The target is the small subunit of nitrite reductase [NAD(P)H] from Bacillota: MLTKIQVARLDEIDRLGARTVTIGDREVAIFRLSDGTVRALENRCPHKAGRLSEGMVCGAAVHCPLHDWKIDLNSGQVREPDHGQVTVYETEIDEKDGAIYISL

The starting binder is a 64-residue minibinder: MSEEEVLKLISERLEEFNRQFRKVMERKAKKIKSPEAFLKEYIRLYEKYSKDLWEDILEKVKRQ

In silico complex, binder last:
Amino acid sequence: MLTKIQVARLDEIDRLGARTVTIGDREVAIFRLSDGTVRALENRCPHKAGRLSEGMVCGAAVHCPLHDWKIDLNSGQVREPDHGQVTVYETEIDEKDGAIYISL
Amino acid sequence: MSEEEVLKLISERLEEFNRQFRKVMERKAKKIKSPEAFLKEYIRLYEKYSKDLWEDILEKVKRQ
């Protein structure tokens, strides 16, 4: 059974910014893109565990703040020449109030 | 899309970008104390990260 959890509201997240939430032992980063859409990923770079929420969003990717690895925010794939994967969580937005939900 | 609309789009997207870029660099400034070293890193990262900014703007202009 997947559980939907409200994790933020759109107006809490600047475009190109992020917000974090901790659910159990997981830290999740919620990114807002220039088009206003959101992406939710595990907040841990596979290289050296940099907090992706502290990096720079560029297009549909984020640069990890430690070694500048670029992680695709749609797929969670680390872009070449680097390698790795970050868990992506599905998101939903309630259009009435801007609440952001993730499915775990 | 008119030239005035393009200029407005550029301004809006630069404001978003610069606001978040500043937050990233404020964290790095805690670790880079030399003004010259900090400026060199600022320029390096601004150039690196802004490539996608200009591509996104161009794509939006092309669609309209």

The site on the target spans a strand and loop at D14–A18, nearby S34, a short helix at L52–E54, and the strands and loops from G55 to K70. Binder helix 1 runs past D14–G17, S34, E54 and M56, while helix 2 faces M56, C58, H63, D68 and K70. All structures and binding changes here are computed, and none has been measured. Each design is compared with the baseline, the best sequence up to that point.

## Design 1: Y49→W

Binder Y49, on helix 2, lies against target M56, C58, H63 and D68 and hydrogen-bonds to D68. With tryptophan, predicted affinity falls. The new ring keeps the hydrogen bond but loses C58, and binder F21 and V24 come away from target M56. The extra bulk probably disturbs the fit of both helices.

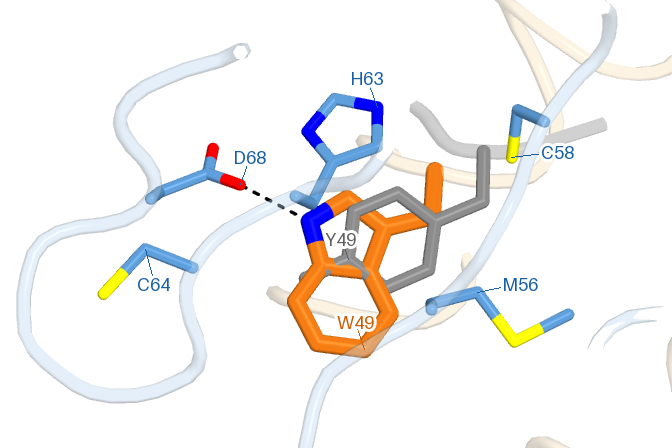
Y49→W beside target M56, C58, H63, C64 and D68, with the old side chain gray, the new one orange and target residues blue. Dashes in these pictures mark polar contacts in a single prediction; the text goes by what most predictions agree on, which may be fewer bonds.

## Design 2: F21→M

Binder F21, on helix 1, rests against target M56. Methionine brings a large fall in predicted affinity. The complex can no longer be modelled reliably, so there are no new contacts to interpret. A flexible chain may be a poor replacement for a broad, rigid ring.

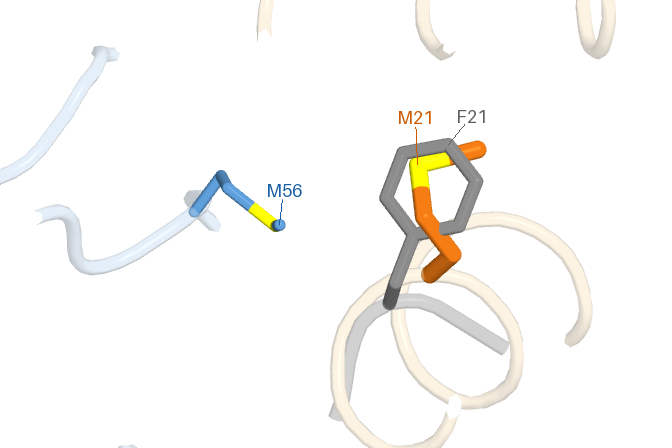
F21→M with target M56.

## Design 3: E16→Q

Binder E16, on helix 1, touches target R15 and hydrogen-bonds to S34. Predicted affinity rises, and this design becomes the baseline. Glutamine keeps both interactions and also reaches target L16. A neutral amide is probably easier than a carboxylate to shield from water beside that leucine.

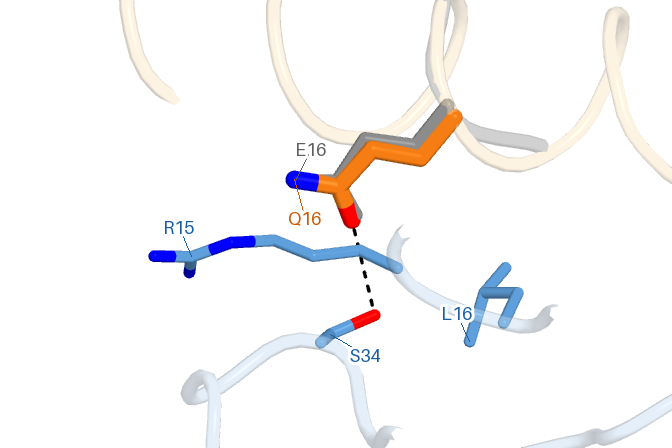
E16→Q with target R15, L16 and S34.

## Design 4: Q20→R

Binder Q20, on helix 1, contacts target L16, G17 and M56. Arginine raises predicted affinity and joins Q16 in the baseline. It keeps those contacts and adds hydrogen bonds to the target backbone at L16, S53 and G55, while binder R19 now touches target D14. The long side chain and its guanidinium donors seem well suited to bridging backbone carbonyls on separate segments.

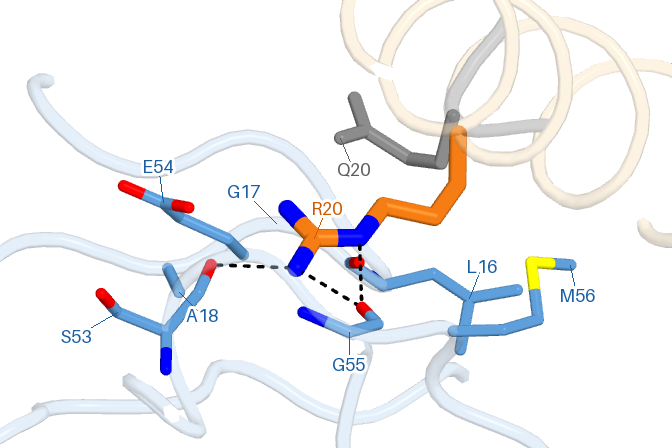
Q20→R with target L16–A18 and S53–M56.

## Design 5: Q16→E

Binder Q16 touches target R15, L16 and S34, with a hydrogen bond to S34. Restoring glutamate, now alongside R20, makes predicted affinity fall. The binder shifts, and E16 retains only target L16. Binder R13 leaves target S34, R20 trades its backbone bond to L16 for one to V57, and binder E41 approaches the like-charged target D68. This supports a preference for the neutral amide, so Q16 stays.

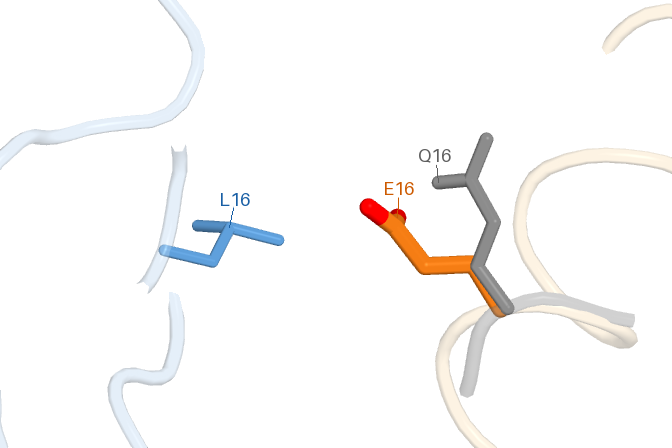
Q16→E near target L16, with the old binder laid onto the new pose.

## Design 6: R13→L

Binder R13, on helix 1, leans on target S34. Predicted affinity falls sharply with leucine. L13 reaches target R15, L16 and S34, but binder Q16 loses R15, L16 and its hydrogen bond to S34, touching D14 instead. Leucine appears to displace its neighbour from a useful position, and new contacts by binder D56 do not compensate.

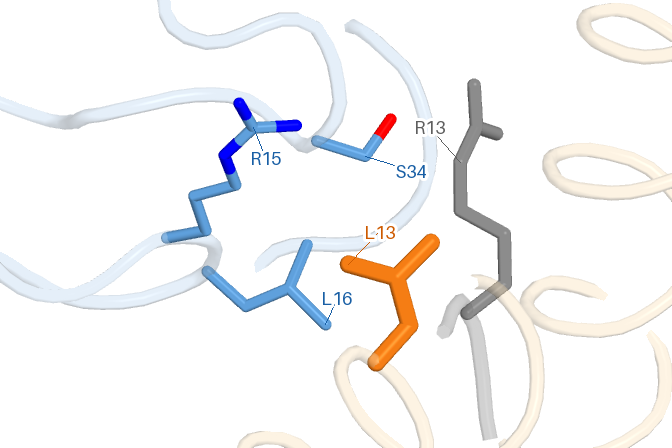
R13→L with target R15, L16 and S34.

## Design 7: Y49→T

This substitution shortens binder Y49, which spans target M56, C58, H63 and D68. The result is a fall in predicted affinity. Threonine still meets M56, C58 and H63 but no longer touches or bonds to D68, although binder R44 gains a salt bridge there. Tryptophan loses C58 and threonine loses D68, suggesting that tyrosine has the size and shape to reach both.

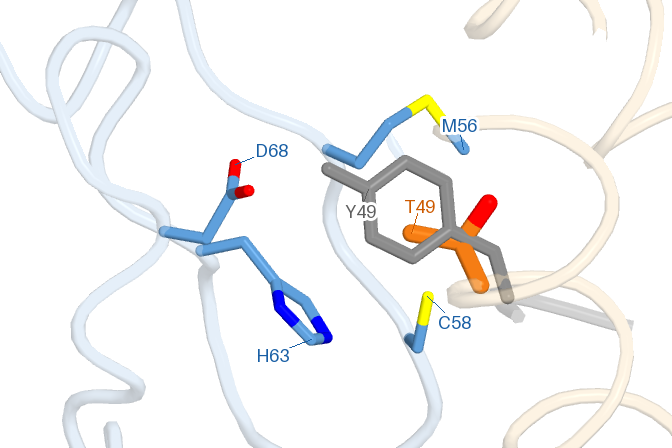
Y49→T with target M56, C58, H63 and D68.

## Design 8: K8→N

Binder K8, early in helix 1, has no lasting contact with the target. Predicted affinity is essentially unchanged, and the baseline keeps lysine. Asparagine also stays clear of the target, which probably explains the indifference.

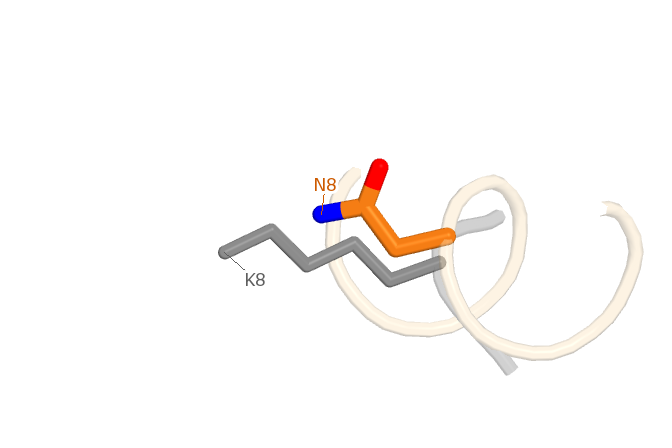
K8→N, with no target residue close enough to draw.

## Design 9: R27→L

Binder R27, on helix 1, lies against target E54. Leucine leaves predicted affinity about level and is not adopted. It still touches E54, while binder V24 picks up target G55 and binder K48 touches D68. A positive charge seems unnecessary at position 27.

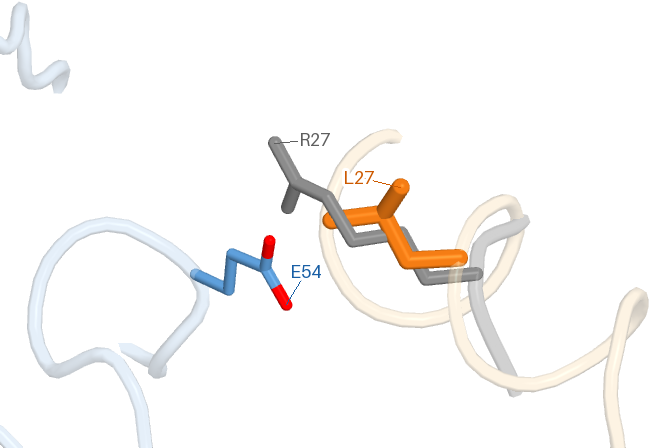
R27→L with target E54.

## Design 10: D52→E

Binder D52, on helix 2, touches target C58 and forms a salt bridge with K70. Predicted affinity rises with glutamate, which enters the baseline alongside Q16 and R20. E52 keeps both interactions and adds a hydrogen bond to target H63. The extra methylene probably lets the carboxylate reach the histidine without leaving the lysine.

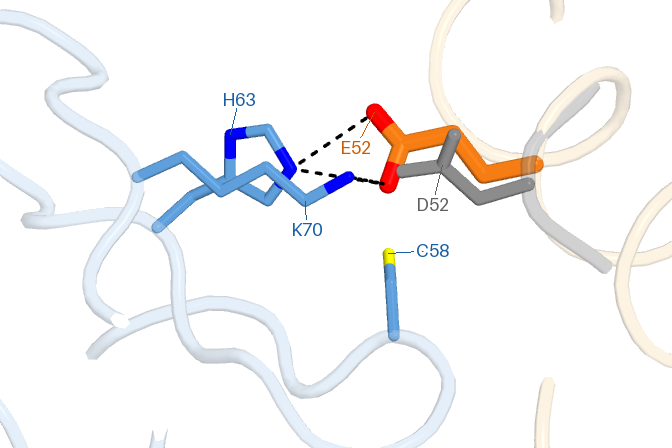
D52→E with target C58, H63 and K70.

## Design 11: K23→A

Binder K23, on helix 1, only grazes target D14 in the current baseline. Trimming it to alanine makes no appreciable difference to predicted affinity, and lysine stays. A23 has no persistent target contact, so the lysine's glancing one evidently contributes little.

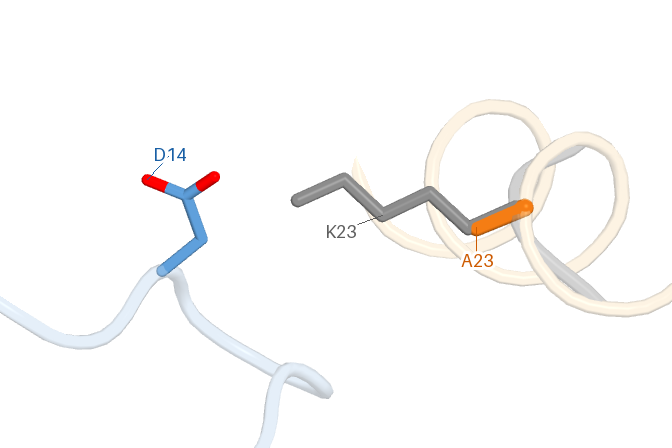
K23→A with target D14.

## Design 12: R27→N

In this baseline, binder R27 both touches target E54 and forms a salt bridge with it. Predicted affinity holds steady with asparagine, and the baseline stands. The shorter, neutral side chain merely brushes E54. The salt bridge may be worth little because water competes for both charges.

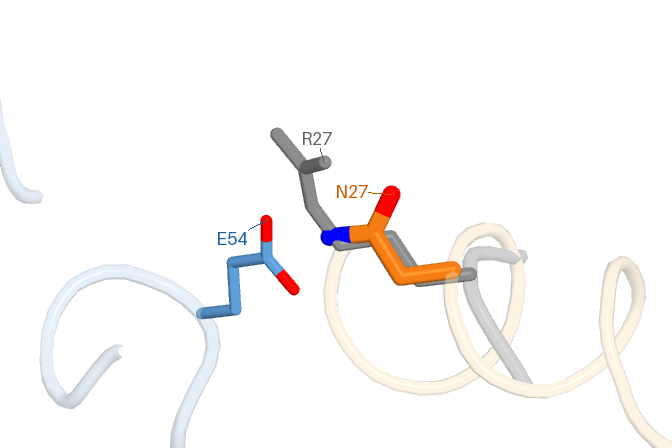
R27→N with target E54.

## Design 13: R27→M

Methionine replaces the same binder arginine, the partner of target E54. Predicted affinity again hardly moves, so R27 remains. M27 makes only faint contact with E54. With branched, polar and flexible replacements all tolerated, this position appears to contribute little.

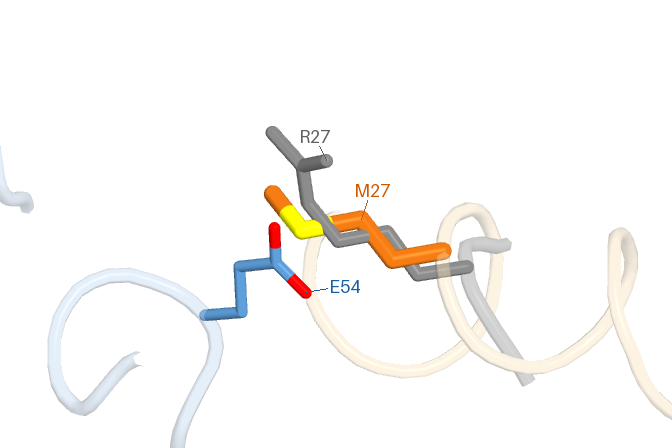
R27→M with target E54.

## Design 14: V24→T

Binder V24, on helix 1, sits against target M56. Threonine makes predicted affinity fall. It only skims target E54, G55 and M56, and binder R27 loses its salt bridge to E54. Since that bridge seems dispensable, the likelier cause is the exchange of a methyl for a hydroxyl beside the nonpolar methionine.

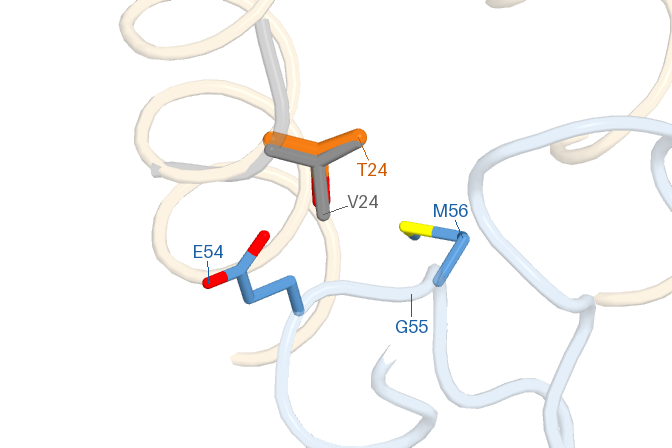
V24→T with target E54, G55 and M56.

## Design 15: R19→S

Binder R19, on helix 1, forms a salt bridge with target D14. Predicted affinity stays much the same with serine, which is not carried forward. S19 makes no sustained target contact, and binder R27 comes near the like-charged target R51. The D14 pairing looks like another optional one.

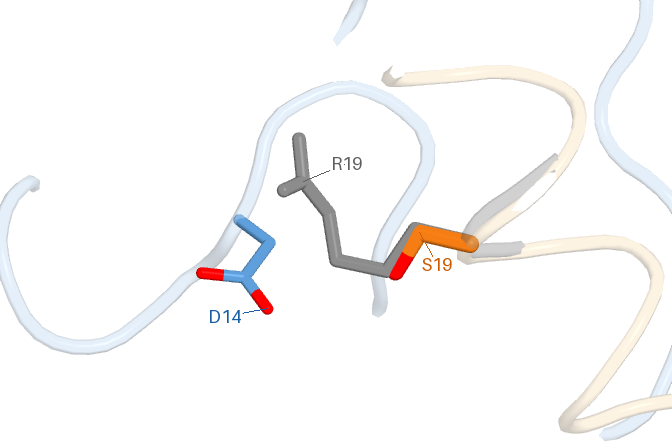
R19→S with target D14.

## Design 16: F21→L

Leucine replaces the ring of binder F21 against target M56. Predicted affinity falls. L21 still touches M56, but binder K28 loses its hydrogen bond to the target P65 backbone, Y49 loses its close packing with D68, and R27 nears target R51. Given the methionine result, hydrophobicity alone seems insufficient: the ring may also hold neighbouring residues in place.

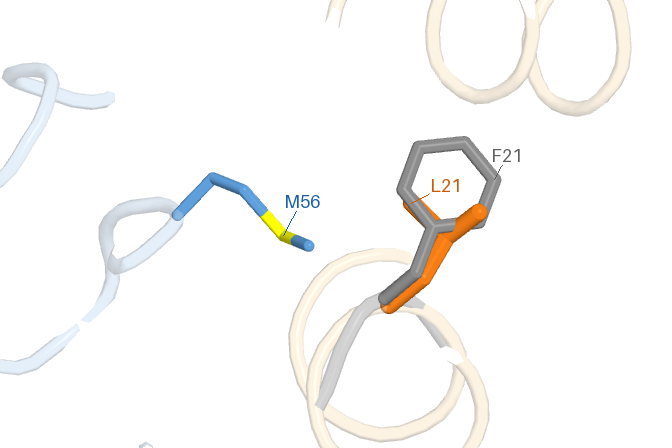
F21→L with target M56.

## What the target wants

The best design carries E16→Q + Q20→R + D52→E. Its interface is modelled with confidence, and its predicted affinity is far higher than that of the starting binder.

Its sequence is: MSEEEVLKLISERLEQFNRRFRKVMERKAKKIKSPEAFLKEYIRLYEKYSKELWEDILEKVKRQ

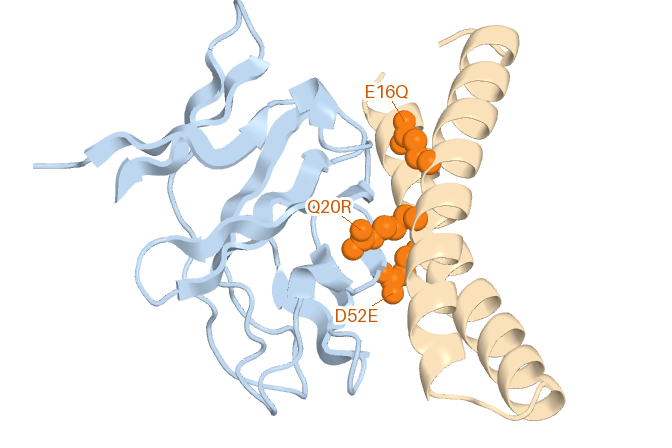
The final complex, with the target pale blue, the binder pale orange and side chains that differ from the start as orange spheres.

The predictions favor a closely fitted, nonpolar cover for target M56, supplied by binder F17, F21, V24 and Y49. They prefer phenylalanine at 21, valine over its polar counterpart at 24, and tyrosine at 49, where it reaches both target C58 and D68. F17 is untested.

Around that core, they favor polar side chains with suitable reach: neutral Q16 bonding to target S34, R20 bonding to the target backbone at L16, S53 and G55, and E52 linking target H63 and K70. Binder positions 8, 19, 23 and 27 tolerate the substitutions tried, and the salt bridges to target D14 and E54 appear to add little.

The predictions argue against aliphatic replacements for F21, a much larger or smaller residue at 49, a hydroxyl at 24, a negative charge at 16, and leucine in place of R13, where added contacts come at the expense of Q16.